Nanobody substitutions against a Synergistota thymidylate kinase

A tyrosine near the end of a helix was the landmark of this site on thymidylate kinase from Synergistota. Just past it, the helix gave way to a short loop of two glycines, a serine and an arginine, with a strand running nearby.

Target sequence: MFITLEGIDGCGKSTQARMLYEALGGSRGAVLTREPGGWEGGAALREAVLGGTLRHPWSELFLFLLDRAEHAARVITPALEAGTHVVCERYHDSTLAYQVWGRGMPFGPVRDAALLAAFPKPDVTVLFDIDPELALSRVAKRGKPDAFEGEGLAFMRRICEGYRELASKDMERWLVVECGGRTAEDIFSETRRRLMDKGLAL

Starting nanobody (VHH): EVQLVESGGGVVQPGRSLRLSCAASGFRVWNYEMHWVRQAPGKGLEWIGNILWKGKTYYNPSLKSLVTISRDDSTNTLYLQMNSLRAEDTAIYYCARFNVMRLYLDYWGKGTLVTVSS

This is the structural model for those sequences.
């Protein structure tokens, strides 16, 4: 099963990804990965796209798509072909949410560009939905923000609206989990149950 | 410098139990997925089991009733308890660390030999 995890920074996505990976048996049952930079050699590309030095929104998009092409070829597709689950933090829906809703890029052209490489489709996408103000307060306590975290509250609100819009148009694929005021264990208990209802064997 | 040092091997009689240790240095064992693997003479590597960040364990189904993996975070040490040993359990036993980014076992101990014979 190809499972993607989505949400703004500060939503607890990485904690949930690690909990799911452990529940799946660790490396014997799943691949735990992320975008950008989830492949050997991807660290330089992650730094280039998240480091805040790119001016043009299409440059940003093209680097995310380059990263995804290598990531899918090296990590995602081989794991899925071997029958291994993939738990991936951020994927195609992050590109739409951040570039279209966040940066104001046109939906049609961005979607069409992202579809040219015929990337693997997620079986399930989990949105960890959180109030943007709460998420930003968590990011500020963790230290230095990346290029996207530094854009401020209005940007994060547009991202959240983007995620909610995407989820509303494909309710079969998406699971929306509310995260505000809940423990990581409580959030994981709901997420695990709903993934099992989708056919994930735990 | 990352190091893994296995100990506790030796010659044991069939039916006995044995606990192997893996002393880790240069990293904290609770921050990594850790594995036990063995290699019988003239054979390939056989996976025994793993222990995850919060201590959850998984085992090779053929060995599940015979082995227990545990971890002592205060001494940075991984353990393998083996029960009801048989001659086919004669092998070199390794502990190893999993690298999530590279998707393989990146550091191994030198191994400890267990010989089960009467």
């Amino acid at each position: 099963m190809f499972i993607t995890l989505e949400g703004i920074d500060g939503c607890g996505k990485s904690t949930q990804a690690r909990m799911l990976y452990e529940a799946l048996g660790g490396s014997r049952g799943a691949v735990l990965t992320r975008e950008p930079g989830g492949w050997e050699g991807g660290a330089a590309l992650r730094e280039a796209v998240l480091g805040g030095t790119l001016r043009h929104p299409w440059s940003e998009l093209f680097l995310f798509l380059l990263d995804r092409a290598e990531h899918a070829a090296r990590v995602i597709t081989p794991a899925l072909e071997a029958g291994t689950h993939v738990v991936c933090e951020r994927y195609h829906d992050s590109t739409l949410a951040y570039q279209v809703w966040g940066r104001g890029m046109p939906f049609g052209p961005v979607r069409d560009a992202a579809l040219l490489a015929a990337f693997p489709k997620p079986d399930v996408t989990v949105l960890f939905d959180i109030d943007p103000e709460l998420a930003l307060s968590r990011v500020a306590k963790r230290g230095k923000p990346d290029a996207f975290e530094g854009e401020g509250l209005a940007f994060m609100r547009r991202i959240c609206e983007g995620y909610r819009e995407l989820a509303s148009k494909d309710m079969e694929r998406w699971l929306v989990v509310e995260c505000g005021g809940r423990t990581a264990e409580d959030i994981f208990s709901e997420t695990r149950r709903r993934l099992m209802d989708k056919g994930l064997a735990l | 410098e990352v190091q893994l040092v296995e100990s506790g091997g030796g010659v044991v009689q069939p039916g006995r139990s044995l606990r192997l240790s893996c002393a880790a240095s240069g990293f904290r064992v609770w921050n990594y997925e850790m594995h036990w693997v063995r290699q019988a003479p003239g054979k390939g590597l056989e996976w025994i089991g793993n222990i995850l960040w919060k201590g959850k364990t998984y085992y090779n189904p053929s060995l599940k009733s015979l082995v227990t993996i545990s971890r002592d975070d205060s001494t940075n040490t991984l353990y393998l308890q083996m029960n009801s040993l048989r001659a086919e359990d004669t092998a070199i036993y390794y502990c190893a660390r999993f690298n999530v980014m590279r998707l393989y076992l990146d550091y191994w101990g030198k191994g400890t030999l267990v010989t089960v014979s009467s």

All structures and changes in binding described here came from computation, and none was measured. Numbering is sequential along each chain and follows no antibody scheme.

In the starting model, the binder's CDR1 met that tyrosine, target Y21, and the loop around target S27. CDR2 lay along the helix, while CDR3 reached the strand at target V31 and L32 and a further loop at target E40. Each design made one substitution in the incumbent, meaning the best design so far, and was compared with it.

1. Y58T replaced a CDR2 tyrosine that hydrogen-bonded to the backbone of target E22 and A23 and rested against target G25. Predicted affinity turned out far lower, and the starting design stayed the incumbent. The variant could not be placed reliably on the target, so it offered no new contacts to read. Threonine kept a hydroxyl, but was probably too short to bring it to the end of the helix.

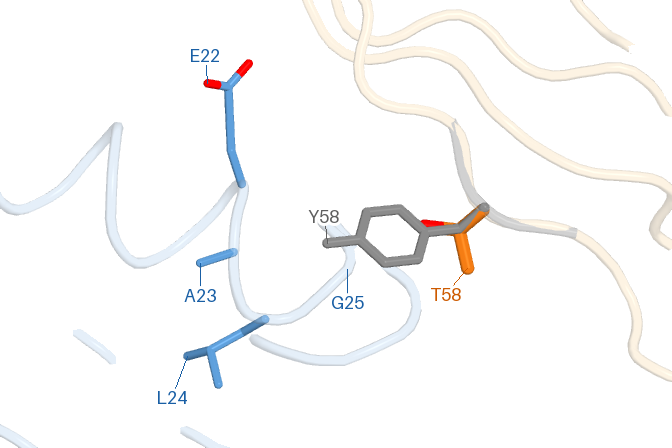
Y58T laid onto the earlier design's pose, with the old side chain in gray, the new one in orange and target E22, A23, L24 and G25 in blue. In every panel, a dashed line is a polar contact in that particular model; the text goes by what most predictions agree on, which may be fewer bonds.

2. E33L changed a CDR1 glutamate that hydrogen-bonded to target Y21 and to both the side chain and backbone of S27, while also touching G26. With leucine there, binding was expected to fall far below the incumbent's. No dependable bound arrangement emerged. Leucine has similar bulk but cannot accept hydrogen bonds through its side chain, so it likely left those target groups without a partner.

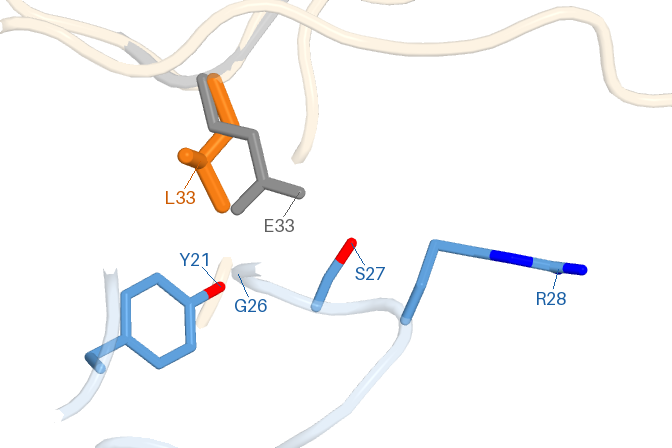
E33L superimposed on the earlier design's pose, beside target Y21, G26, S27 and R28.

3. W53L exchanged the CDR2 tryptophan that lay against target R18 and Y21. The substitution was predicted to weaken binding and was not kept. Leucine reached only R18. Binder K54 also lost its backbone hydrogen bond and packing with target E22, and binder V100 lost target L32. The broad indole seemed both to cover the helix and to steady other contacts.

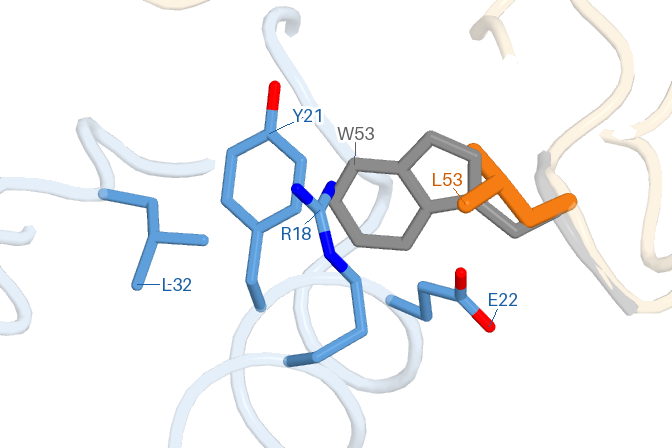
W53L with target R18, Y21, E22 and L32.

4. V100D put aspartate in place of a CDR3 valine that touched target L32. Where this substitution was made, modelled affinity dropped steeply. The calculation gave no trustworthy complex. A plausible reason was the cost of stripping water from a carboxylate to set it beside a leucine, which offers neither charge nor a side-chain hydrogen bond in return.

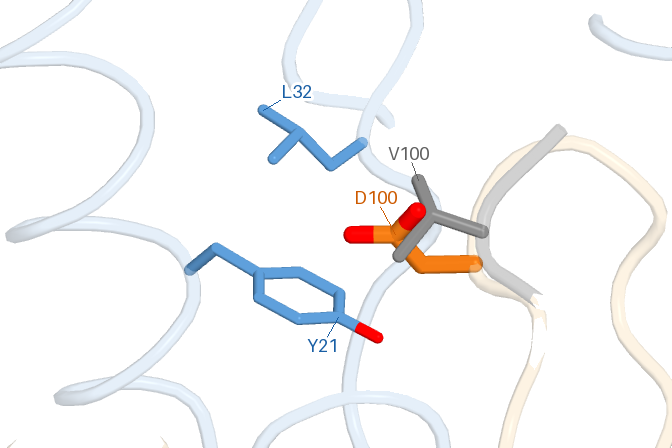
V100D overlaid on the earlier design's pose, near target Y21 and L32.

5. Y58W substituted tryptophan for the tyrosine that bonded to the backbone of target E22 and A23 and leaned on G25. This binder was predicted to be tighter and became the incumbent. W58 kept the hydrogen bond to the E22 backbone and the contact with G25, but traded the A23 hydrogen bond for packing against that residue. The larger ring probably covered the helix end better while still supplying a donor.

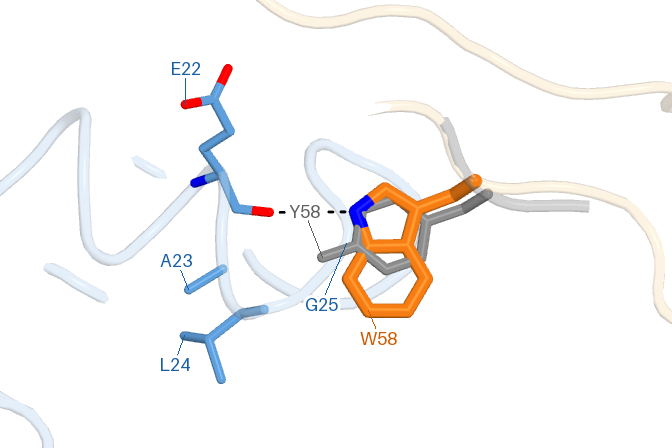
Y58W with target E22, A23, L24 and G25.

6. M101E altered a CDR3 methionine that sat against target G38. Computed affinity came out higher, and E101 was carried forward with W58. The glutamate gave up G38 and only grazed target R34. Attraction to that arginine, or a better tolerance of solvent, may have helped, but so faint a contact did not fully explain the gain.

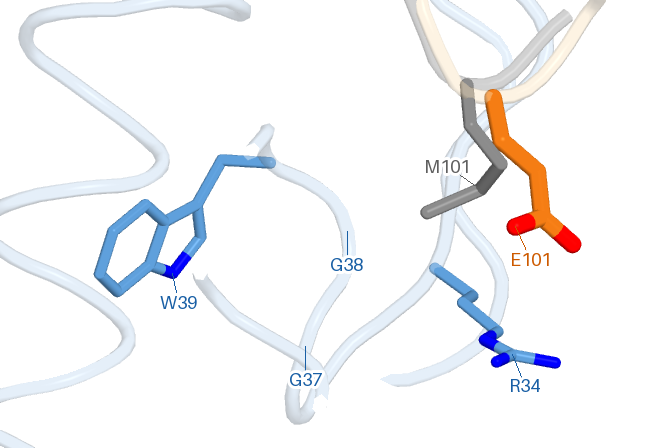
M101E with target R34, G37, G38 and W39.

7. E33I placed isoleucine at the CDR1 position where glutamate linked target Y21 and S27 by hydrogen bonds and touched G26. Binding was expected to decrease sharply relative to the incumbent. The model could not settle on a convincing placement. Branching the side chain differently from leucine provided no rescue, which pointed again to the missing carboxylate.

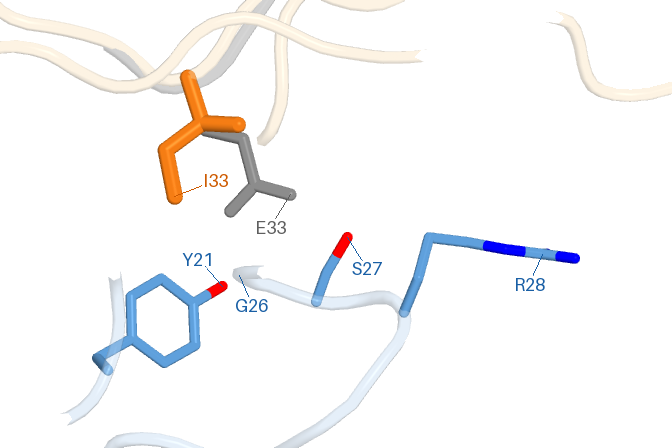
E33I laid onto the earlier design's pose, with target Y21, G26, S27 and R28.

8. L103G removed a CDR3 side chain that contacted target V31 and V75. This was predicted to leave binding about unchanged, and the incumbent kept its leucine. Glycine made no lasting contact with the target. The hydrophobic contact apparently contributed little, or its loss was offset by the extra freedom of the loop.

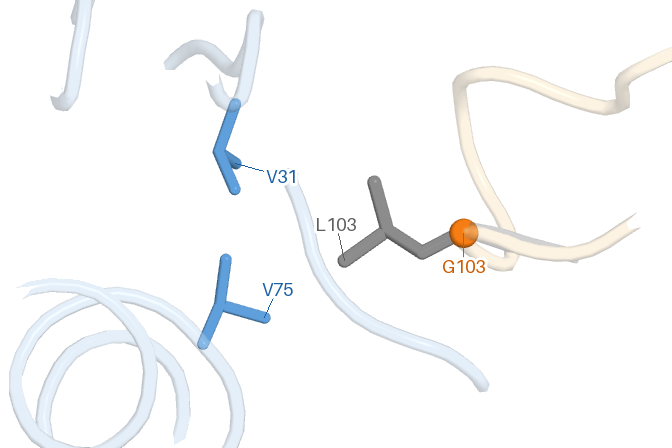
L103G with target V31 and V75.

9. R28T changed the binder's own R28, a CDR1 residue with no stable target contact. Predicted affinity was roughly preserved, and the substitution was not adopted. Threonine did not engage the target either. Side-chain length and positive charge seemed to matter little this far from the interface.

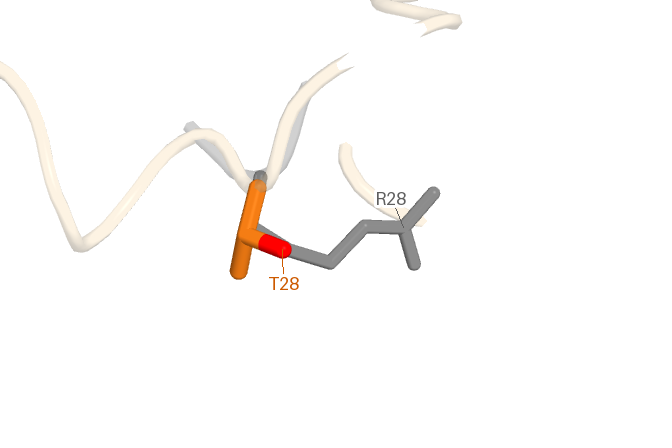
Binder R28T, with no target residue close enough to be drawn.

10. L105F enlarged a CDR3 leucine that likewise had no steady contact with the target. The prediction rated this binder tighter than the incumbent, so F105 joined W58 and E101. The phenylalanine made no persistent target contact itself, but binder V100 now touched target Y21. The benefit was probably indirect, with the ring supporting a CDR3 conformation that brought V100 closer.

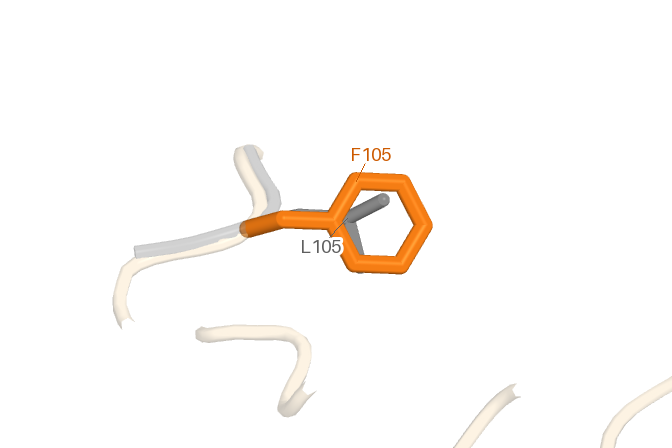
L105F, with no target residue near enough to be shown.

11. L52T swapped out a CDR2 leucine that nestled against target Y21 and E22 in the incumbent. Modelled affinity after the substitution proved far lower. There was no reliable complex to inspect. Threonine is shorter, more polar and branched closer to the backbone, so it probably could not fill the space beside the tyrosine ring.

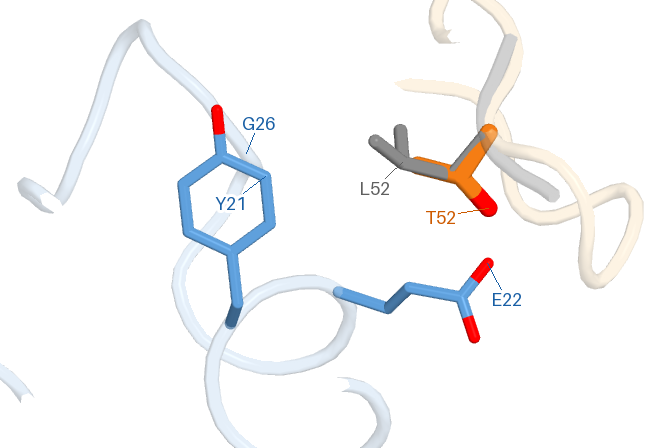
L52T superimposed on the earlier design's pose, with target Y21, E22 and G26.

12. W53T replaced the CDR2 tryptophan, which by now touched target R18, Y21, E22 and L32 and bonded to E22 through its own backbone. With threonine in place, binding was expected to decline greatly. T53 kept the backbone bond and added another hydrogen bond to E22, and binder L52 gained target G25. However, the tryptophan's packing vanished, and binder K54 lost both its hold on target E22 and its salt bridge to target E185. As with leucine, a smaller residue seemed unable to stand in for the ring, even with an added polar contact.

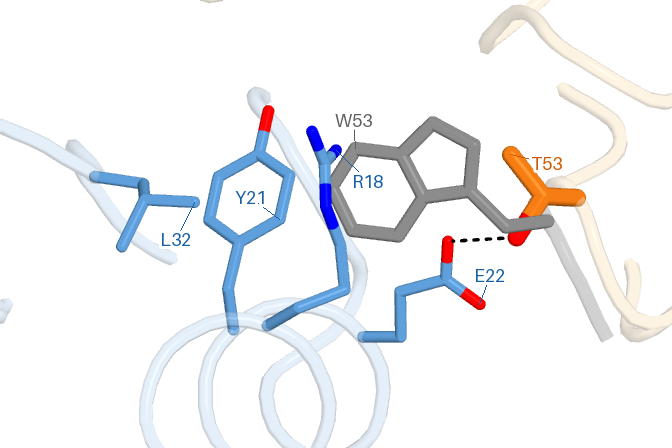
W53T with target R18, Y21, E22 and L32.

13. L52S introduced serine where leucine lay against target Y21 and E22. The calculations predicted much weaker binding and yielded no credible placement. Serine offers even less nonpolar surface than threonine, so the result fitted the idea that this position had to fill a hydrophobic gap against the helix.

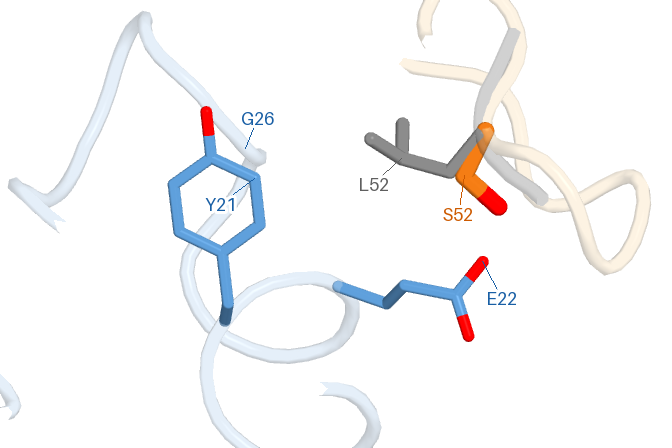
L52S overlaid on the earlier design's pose, with target Y21, E22 and G26.

14. E33T put threonine in place of the glutamate that hydrogen-bonded to target Y21 and S27 and bordered G26. Here the binder's computed affinity fell a long way, and its position on the target was left uncertain. Polarity alone appeared insufficient: a short side chain with one hydroxyl probably could not span the helix and loop as the carboxylate had.

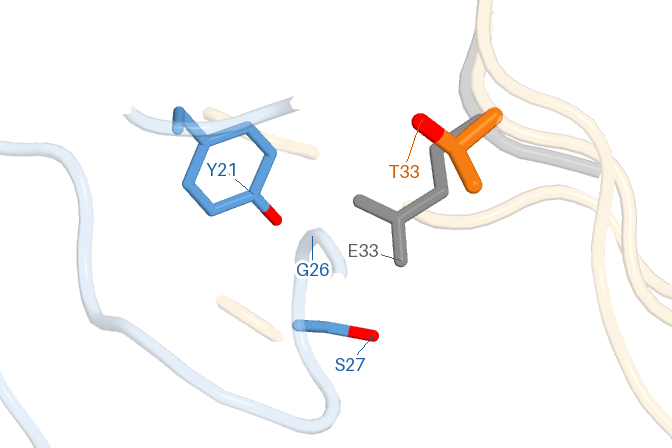
E33T laid onto the earlier design's pose, with target Y21, G26 and S27.

15. L52Y brought tyrosine into the CDR2 position where leucine contacted target Y21 and E22. This binder was predicted to be far looser than the incumbent. Its bound geometry was too uncertain to assign contacts. Since smaller residues had also fared poorly, the space probably had a narrow size tolerance, though the added hydroxyl could have contributed.

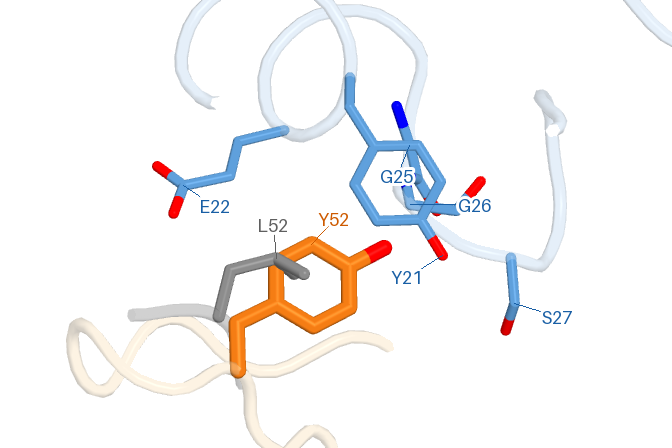
L52Y with target Y21, E22, G25, G26 and S27.

16. L52F exchanged the same leucine, still against target Y21 and E22, for phenylalanine. Predicted affinity turned out far lower, and leucine stayed. The ring touched both residues and also target G25 and G26. Meanwhile, binder E33 lost its contact with G26, binder N50 its hydrogen bond to the G25 backbone, and binder K54 its backbone hydrogen bond to E22. Extra bulk, even without a hydroxyl, seemed to wedge neighbouring interactions apart.

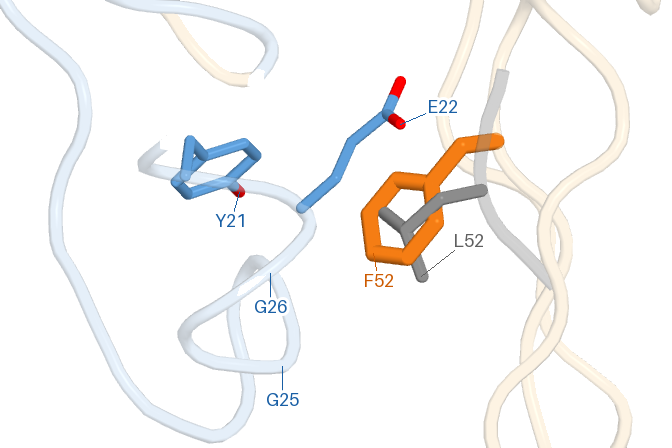
L52F with target Y21, E22, G25 and G26.

The best design overall carried Y58W, M101E and L105F. It was predicted to bind far better than the starting nanobody, and its interface was modelled with confidence.

Final sequence: EVQLVESGGGVVQPGRSLRLSCAASGFRVWNYEMHWVRQAPGKGLEWIGNILWKGKTWYNPSLKSLVTISRDDSTNTLYLQMNSLRAEDTAIYYCARFNVERLYFDYWGKGTLVTVSS

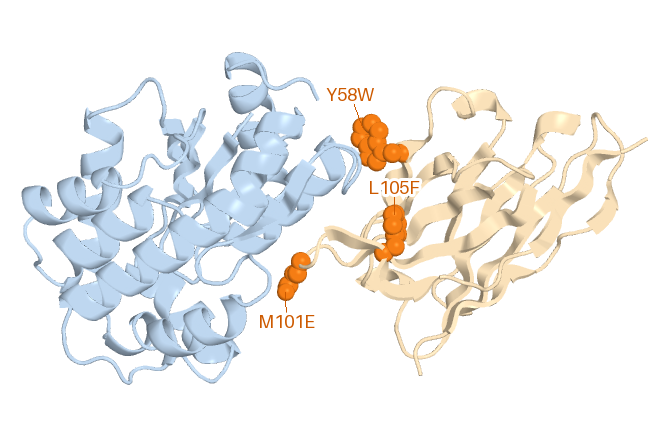
The whole final complex, with the target in pale blue, the binder in pale orange and the side chains from Y58W, M101E and L105F as orange spheres.

Taken together, the predictions favored a binder that fitted closely around target Y21, E22 and the G25 to S27 loop, with binder positions 33, 52, 53 and 58 carrying the interface. At 33 they favored glutamate, whose reach and hydrogen bonding were not replaced by leucine, isoleucine or threonine. At 52 they favored the medium-sized, nonpolar leucine. Tryptophan did best at both 53 and 58, covering the helix at the first and combining packing with a hydrogen bond to the target backbone at the second. Binder H35, N50, K54 and R102 supplied further polar contacts, but were never varied.

In CDR3, the predictions favored nonpolar valine at 100, glutamate over methionine at 101 and phenylalanine at 105, apparently as indirect support. Binder positions 28 and 103 each tolerated the one substitution tried. The changes to avoid, on this computed evidence, were removing the carboxylate at 33, shrinking the aromatics at 53 or 58, placing an acid at 100 beside target L32, and putting either a small polar residue or an aromatic ring at 52.